The surface this binder covers is the exposed edge of a β-sheet, together with the helices and loops on either side, and it mixes hydrophobic patches with charged side chains. It belongs to a bacterial protein annotated as a predicted endonuclease, distantly related to archaeal Holliday junction resolvase.

Target sequence: MSNFELQEKAVKAATRFIERKGYELLEAGWTSPEGTRIDLVANDEDTLVFIDVTATEYGEGGFEGGKVKRSDLEIAAASWLAGNSPDGEIQVRFDIIDMLVVSADRALLRHHINAFSCGVE

Starting binder, a 73-residue minibinder: QNKAINQNYFILFPGGKGEPIKLSKKEDPKYYKIFQKYNKETKKEQKKLEKKEHKYYTLKSLKKRVKKFLGLQ

Here is the predicted structure of the unmutated complex.
Amino acid sequence: MSNFELQEKAVKAATRFIERKGYELLEAGWTSPEGTRIDLVANDEDTLVFIDVTATEYGEGGFEGGKVKRSDLEIAAASWLAGNSPDGEIQVRFDIIDMLVVSADRALLRHHINAFSCGVE
Amino acid sequence: QNKAINQNYFILFPGGKGEPIKLSKKEDPKYYKIFQKYNKETKKEQKKLEKKEHKYYTLKSLKKRVKKFLGLQ
Repeated sequence: MSNFELQEKAVKAATRFIERKGYELLEAGWTSPEGTRIDLVANDEDTLVFIDVTATEYGEGGFEGGKVKRSDLEIAAASWLAGNSPDGEIQVRFDIIDMLVVSADRALLRHHINAFSCGVE
Repeated sequence: QNKAINQNYFILFPGGKGEPIKLSKKEDPKYYKIFQKYNKETKKEQKKLEKKEHKYYTLKSLKKRVKKFLGLQ
């Protein structure tokens, strides 16, 4: 399976995973004017969540920890919000969903909720 | 709500589209061992995260961060 095909399947699985958690999907596979990809945009109740999804094969190295630089994802999120302004005040967070494929039909998934919170002001 | 949380799941993928499953040491010893290893590591990381202050962004704080990284525009 190509890396592109693995990534596409990972985003679809992450979509179902967050929907099972009760998130409302707003966007899948959005590319900012700067060329940064946001894999998922979703609501978790009153919080808007921008999600970076990675998938690699199990072996050496473990979980990737996301593939987009924090600053690039923050800029992309601001661009999405400029075009999709919410009514009223909102909270925003960034999540990372990592997958390690362990076999043809099994993976480990790590959901890192609020991955960028440390050091915010 | 405003905490950083790391959680691991064992999932059906790609065919199950990320459906979490419960592992049995008896029925799935290989997968159980792999999951146990990574869950132990994630729990250690979670304990470190719990020692730090965590906040969600507001629209204002996100714009402030972006302005800082774009420089003095």

All structures and outcomes here come from a structural model and have not been verified by measurement. Every mutation is in the binder, and each design is built from and compared with the reference, the best design so far.

Is Y31L with Y57N harmful or helpful? Harmful, the model predicts. Binder Y57 hydrogen-bonds to target R70 and E74 and lies against F94, F116 and V120, whereas the small asparagine holds only V92. Leucine at binder position 31 also gives up a hydrogen bond to target S103. Either lost tyrosine could be responsible.

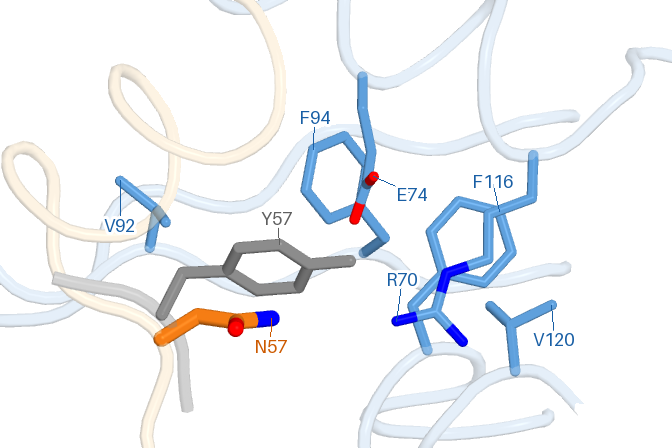
Y57N near target R70, E74, V92 and F94, with the old side chain gray, the new one orange and target residues blue. The close-ups each come from a single predicted structure, whose polar contacts are dashed; the text counts only contacts that most of the models share.

How does binding shift, if at all, with N2G and E19K? Predicted binding hardly shifts. The glycine gains a backbone hydrogen bond to target N114, and the lysine settles against target R20, but binder G18 loses its bond to that arginine. These peripheral changes may offset one another, and neither mutation is kept.

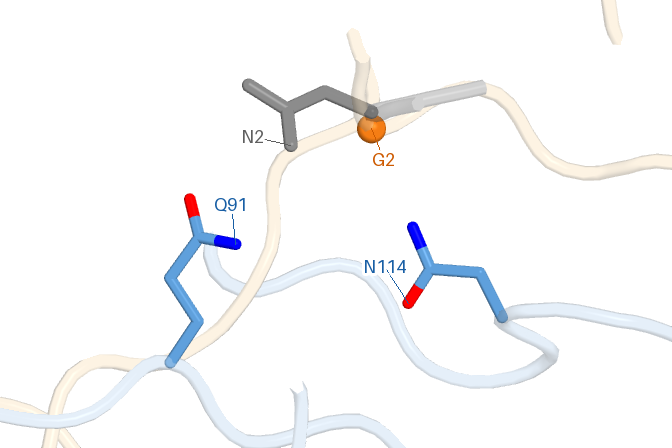
N2G beside target Q91 and N114.

Does the K17D, K55R variant bind more tightly than the reference? Yes, more tightly in the prediction. Binder position 17 had placed a positive charge beside target R16, and aspartate forms a salt bridge there instead. Where K55 only grazed the target, R55 makes backbone hydrogen bonds with N114 and S117 and rests against V120. Both changes plausibly help, and this design becomes the reference.

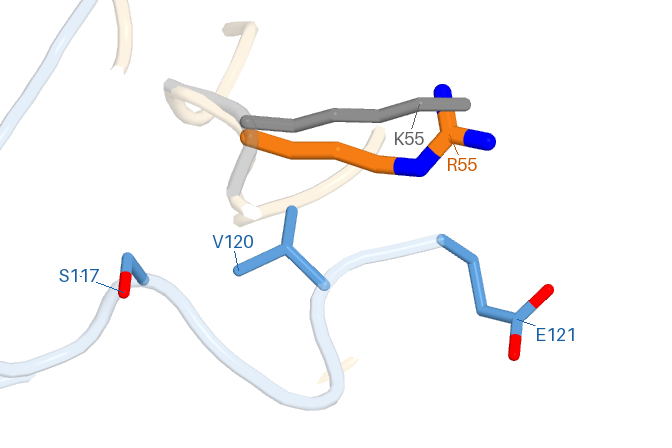
K55R with target S117, V120 and E121.

True or false: with P14S and I21E, the binder no longer binds as well as the reference. True, it is predicted to bind less well. Binder P14 touches target M1, L6, V101 and A104, while serine meets only D105, and neighboring F13 and G15 lose backbone hydrogen bonds. The new E21 forms a salt bridge with target R106, apparently too little to compensate.

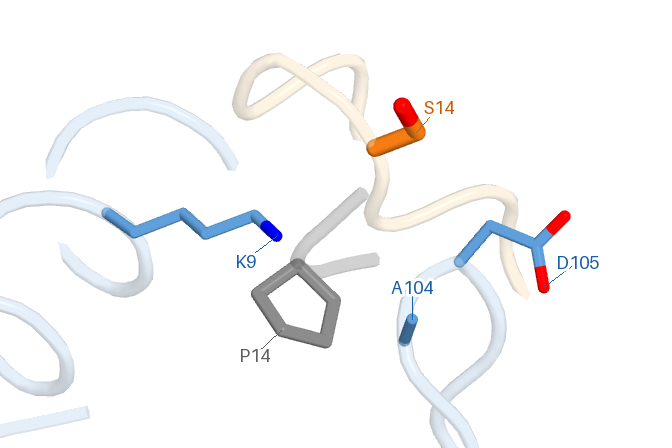
P14S near target K9, A104 and D105, with the old binder laid onto the new pose.

True or false: I5Y with I21D would boost affinity. False; computed affinity goes down. Tyrosine preserves the backbone pairing and side-chain contact with target I113, but aspartate loses touch with target R106. Both acids tried at binder position 21 accompany a decline, which hints that isoleucine suits it better, though neither is tested alone.

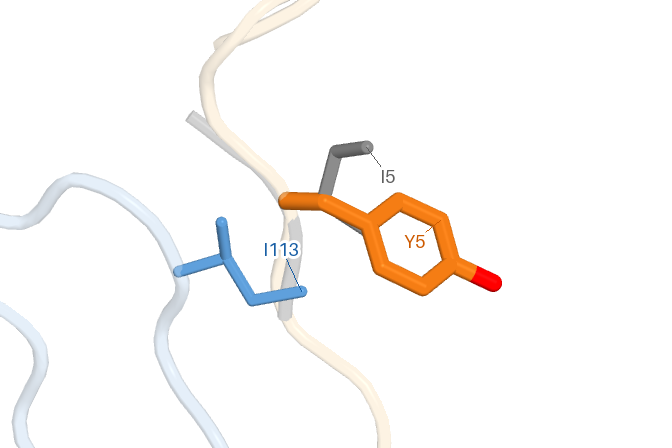
I5Y beside target I113.

Does I34Y with R65N help or harm? It is expected to harm. Binder I34 fits among target Y58, V102 and L108, whereas the bulkier tyrosine retains only Y58. Asparagine at binder position 65 trades a salt bridge with target E74 for a hydrogen bond and no longer reaches G119. Both fit and charge pairing seem to suffer.

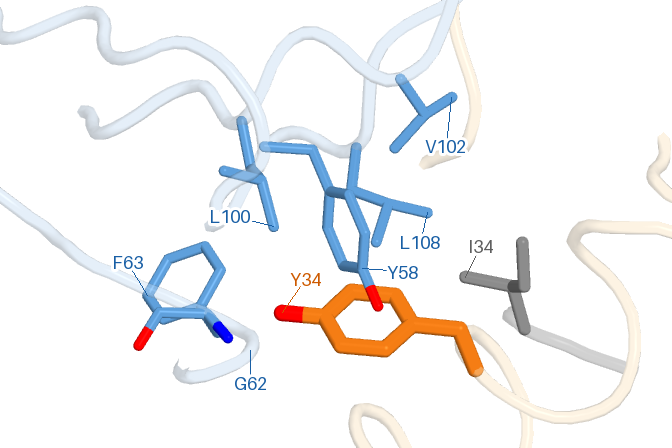
I34Y among target Y58, F63, L100, V102 and L108.

Which way does binding move with G15K and Y57Q? Sharply downward, by prediction. The binder shifts position, and neither new residue holds a lasting contact. Binder G15 loses its backbone bond to target A104, and all of Y57's contacts disappear. As with asparagine earlier, an amide seems a poor substitute for this ring, although losing glycine's flexibility may also matter.

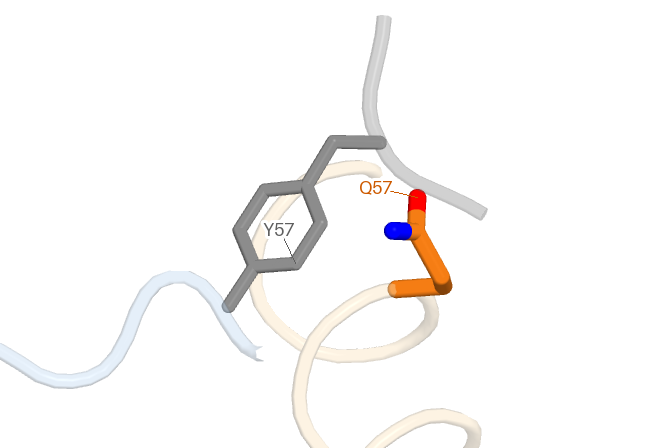
Y57Q, with the old binder laid onto the new pose.

Is binding tighter with I5N and D17Y? No, it is modelled as far weaker. Asparagine only brushes target I113, where binder I5 made both backbone and side-chain contact. Tyrosine replaces the salt bridge to target R16 with a backbone hydrogen bond. The design probably suffers from loosening at both ends of the binder's strand.

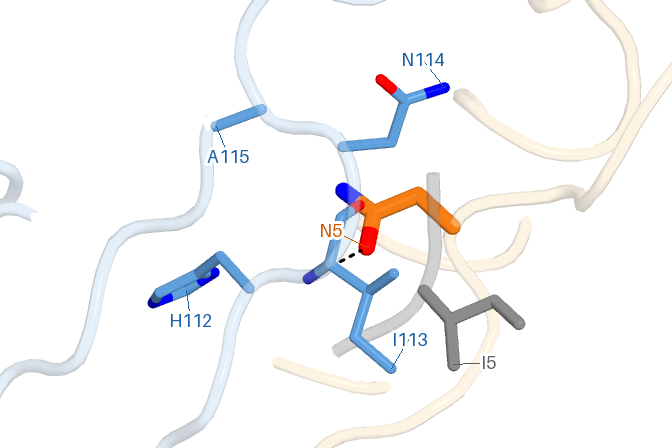
I5N near target H112, I113, N114 and A115.

True or false: N6D with R65A leaves the binder weaker than the reference. True, according to the model. Binder N6 lies against target R110 and H112, but aspartate bridges to K21 and pairs with H111, while binder A4 takes over I5's pairing with target I113. The strand appears to have slipped by one residue. Alanine at binder position 65 also forfeits the salt bridge to target E74.

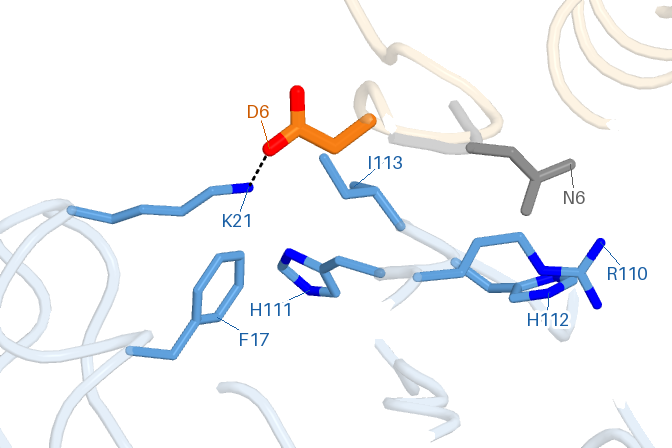
N6D with target K21, R110, H111, H112 and I113.

True or false: F10K with K52R would raise affinity. False; predicted affinity falls steeply. Binder F10 covers target V102, A107 and L108 as well as R106. Lysine abandons the hydrophobic residues and puts a positive charge beside R106, a likely double penalty. Binder R52 also loses the contact that lysine made with target C118.

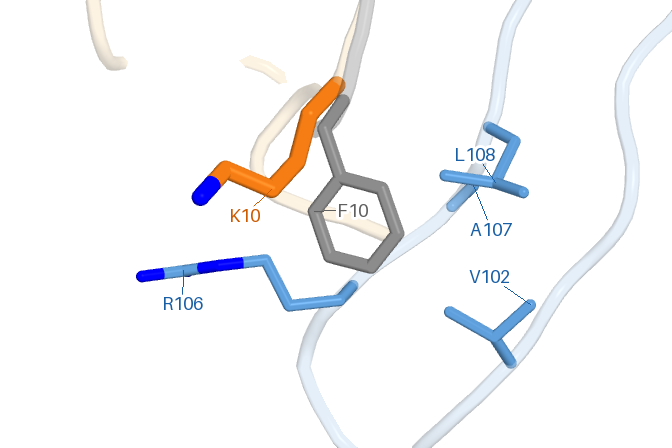
F10K near target V102, R106, A107 and L108.

Is N2Q with L12K harmful or helpful? Neither, the prediction suggests. Glutamine drops the backbone bond to target N114, and lysine only skims target R106, which leucine lay against. Those contacts seem dispensable, and the reference stays as it is.

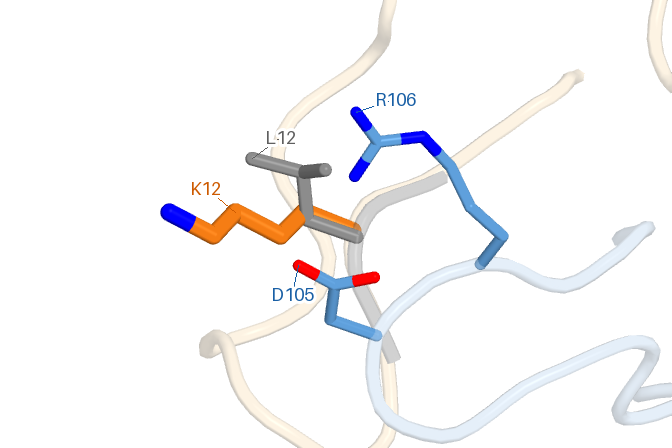
L12K beside target D105 and R106.

How does binding shift, if at all, with L12D and P14I? It shifts downward in the model. The pose changes, so that binder D12 pairs with target L109 and I14 with A107, the former partners of binder Y9 and I11. Isoleucine finds hydrophobic company in target M99 and L109, but the displaced strand seems to be a poorer fit overall.

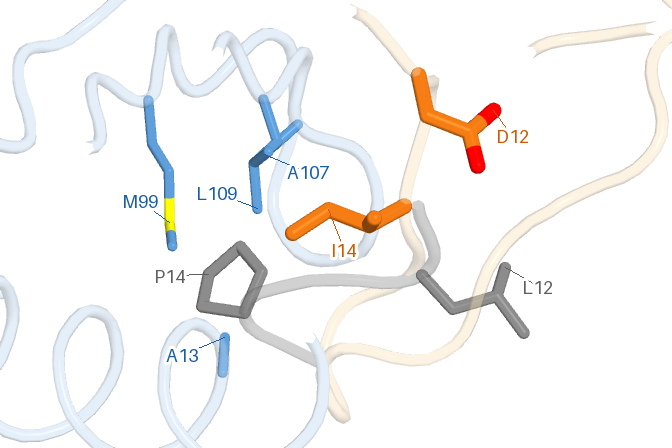
P14I and L12D with target A13, M99, A107 and L109, the old binder laid onto the new pose.

Does the I5R, F13I variant bind more tightly than the reference? No, it is predicted to bind much less tightly. Binder F13 reaches into a pocket between the target's sheet and first helix. The shorter isoleucine keeps V101 and A107 but loses L6, K9, A10, A13 and M99. Arginine retains only the backbone bond to target I113. The underfilled pocket is the likelier cause, though it is not isolated.

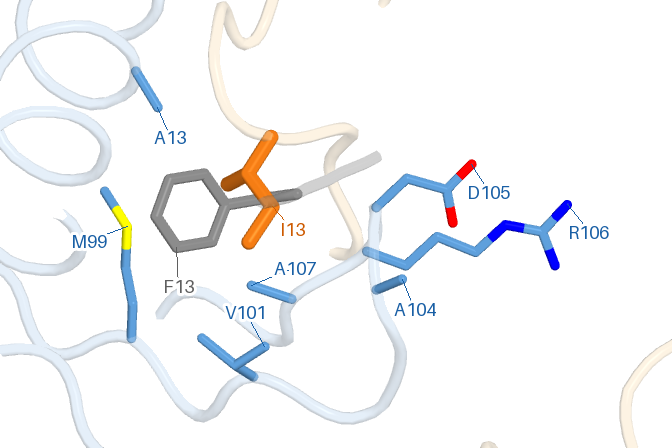
F13I among target A13, M99, V101 and A107.

True or false: with F10M and E19K, the binder no longer binds as well as the reference. False; it is expected to bind better, and becomes the new reference. Methionine, unlike the earlier lysine, keeps hydrophobic contact with target V102 and L108. Binder K19 lies against target R20 despite their like charges. E19K brought no gain alongside N2G, which points tentatively to F10M, but the contacts do not clearly explain the improvement.

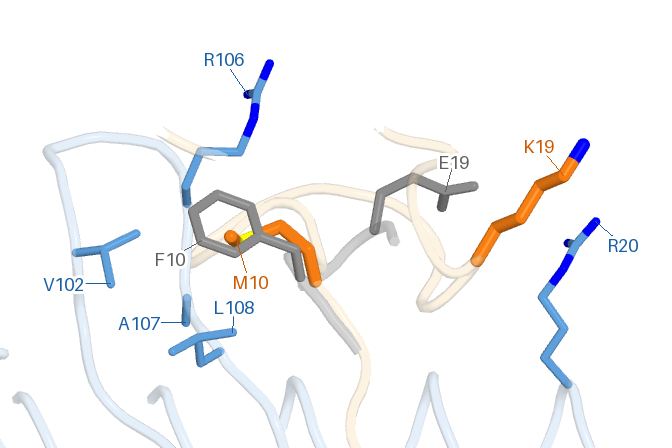
F10M and E19K with target R20, V102, R106 and L108.

True or false: A4S with F69H would boost affinity. True, predicted affinity goes up. Binder A4 makes little contact, whereas serine hydrogen-bonds to target H112 and the backbone of I113 and N114. Histidine keeps F69's contact with target S71, adds I75 and hydrogen-bonds to E74. Both appear to supply polar partners where nonpolar side chains could not, and both are carried forward.

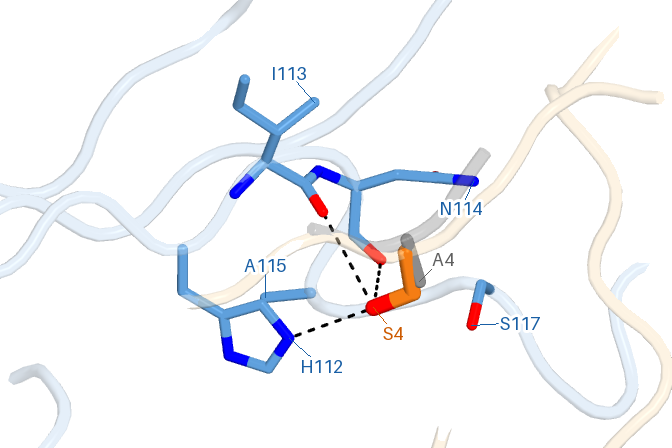
A4S with target H112, I113 and N114.

Is N6E with Y9L helpful or harmful? Very harmful, by the model's estimate. Binder Y9 rests against target F17, hydrogen-bonds to K21 and pairs with L109, and leucine keeps none of this. Glutamate, like aspartate before it, turns to target K21 and H111, while binder S4 loses its hydrogen bonds. An acid here may pull the strand out of register.

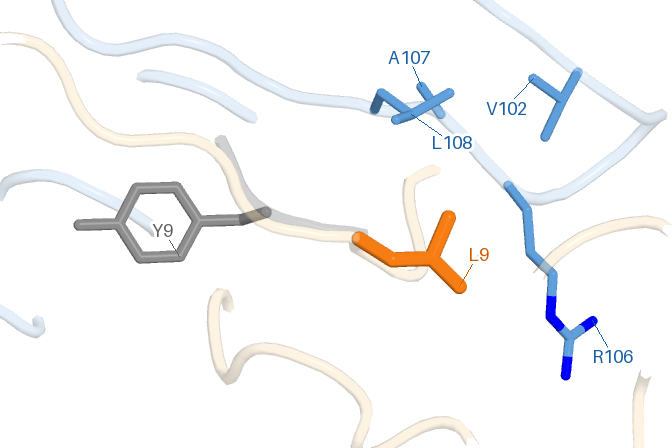
Y9L near target V102, R106, A107 and L108, with the old binder laid onto the new pose.

What happens to binding with I5E and R65P? It is computed to drop a long way. Glutamate keeps the backbone pairing with target I113, but proline loses R65's contacts with target E74, G119 and V120. Proline also lacks a backbone NH and may distort the binder's second helix. Every replacement of R65 accompanies a decline, but so does every replacement of I5.

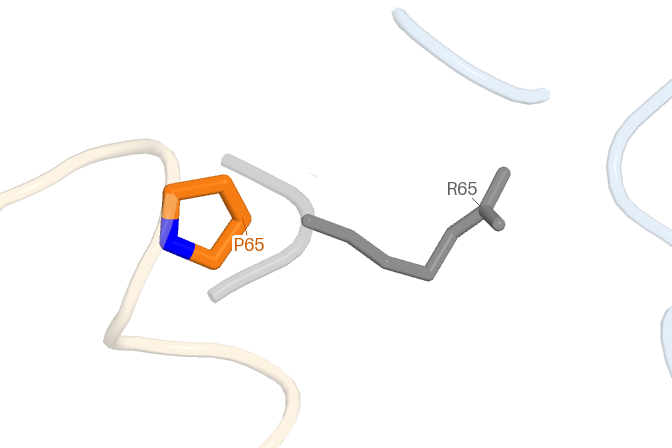
R65P, with the old binder laid onto the new pose.

Does I11V with P14D tighten binding? No, predicted binding is about the same, and the reference stands. Valine, also β-branched and hydrophobic, preserves the contacts with target A107 and L109. Aspartate exchanges target K9 and R16 for D105. Proline is thus not essential at binder position 14, so the earlier declines may owe something to their accompanying mutations.

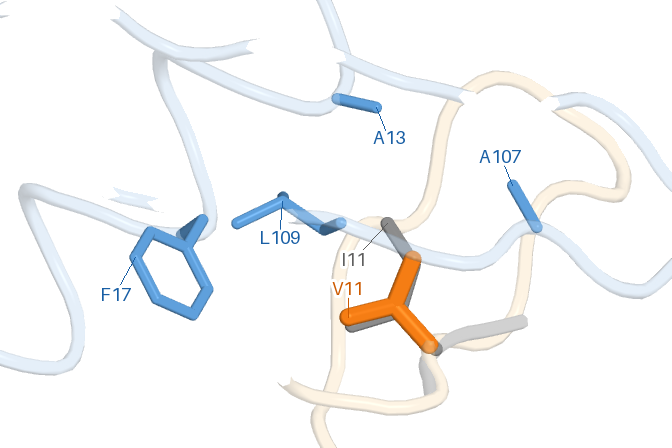
I11V among target A13, F17, A107 and L109.

True or false: with N6D and Y31F, the binder falls behind the reference. True, and the predicted loss is large. Phenylalanine keeps the contacts with target V102, S103 and R106 but lacks the hydroxyl that bonds to S103. Aspartate again bridges to target K21, while binder I5 loses its pairing with I113 and S4 its bond to H112. The recurring strand slip is a likely contributor.

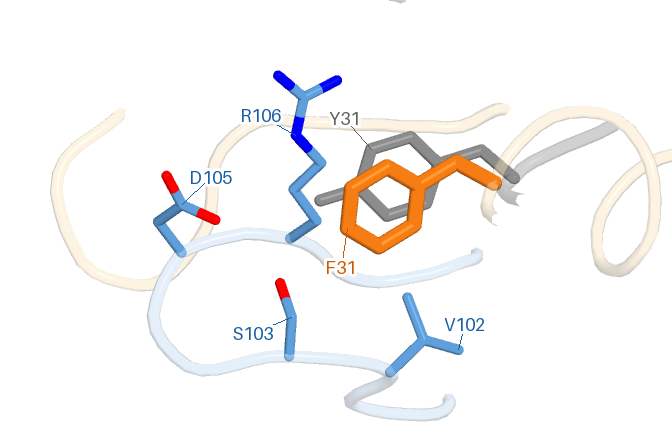
Y31F beside target V102, S103 and R106.

The best design overall carries A4S, F10M, K17D, E19K, K55R and F69H. It is predicted to bind far better than the starting binder, with a confidently modelled interface in which its D17 now pairs with target R20.

Its sequence: QNKSINQNYMILFPGGDGKPIKLSKKEDPKYYKIFQKYNKETKKEQKKLEKKEHRYYTLKSLKKRVKKHLGLQ

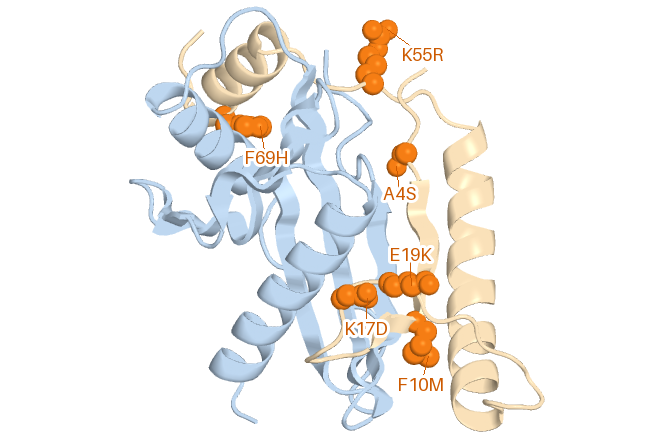
The final complex, with the target pale blue, the binder pale orange and side chains that differ from the start as orange spheres.

The predictions favor a binder that extends the target's sheet, with binder I5, Q7, Y9 and I11 paired to target I113, H111, L109 and A107. Around that strand they favor a large aromatic at binder position 13, tyrosine at 9, a β-branched hydrophobic residue at 11, and nonpolar side chains at 10 and 34 over target V102 and L108. Tyrosines at binder positions 31 and 57 provide both packing and hydrogen bonds, while R65 and H69 join Y57 in engaging target E74. At the margins, the preferred designs have serine at 4, an acid at 17 facing the target's arginines, and arginine at 55.

The predictions argue against acids at binder positions 6 and 21, a positive charge at 10, smaller replacements for Y9, F13 or Y57, and replacing I5 or R65. Because mutations come in pairs, each of these preferences is an inference. Above all, a new salt bridge appears to be a poor trade for the strand's register or a well-filled pocket.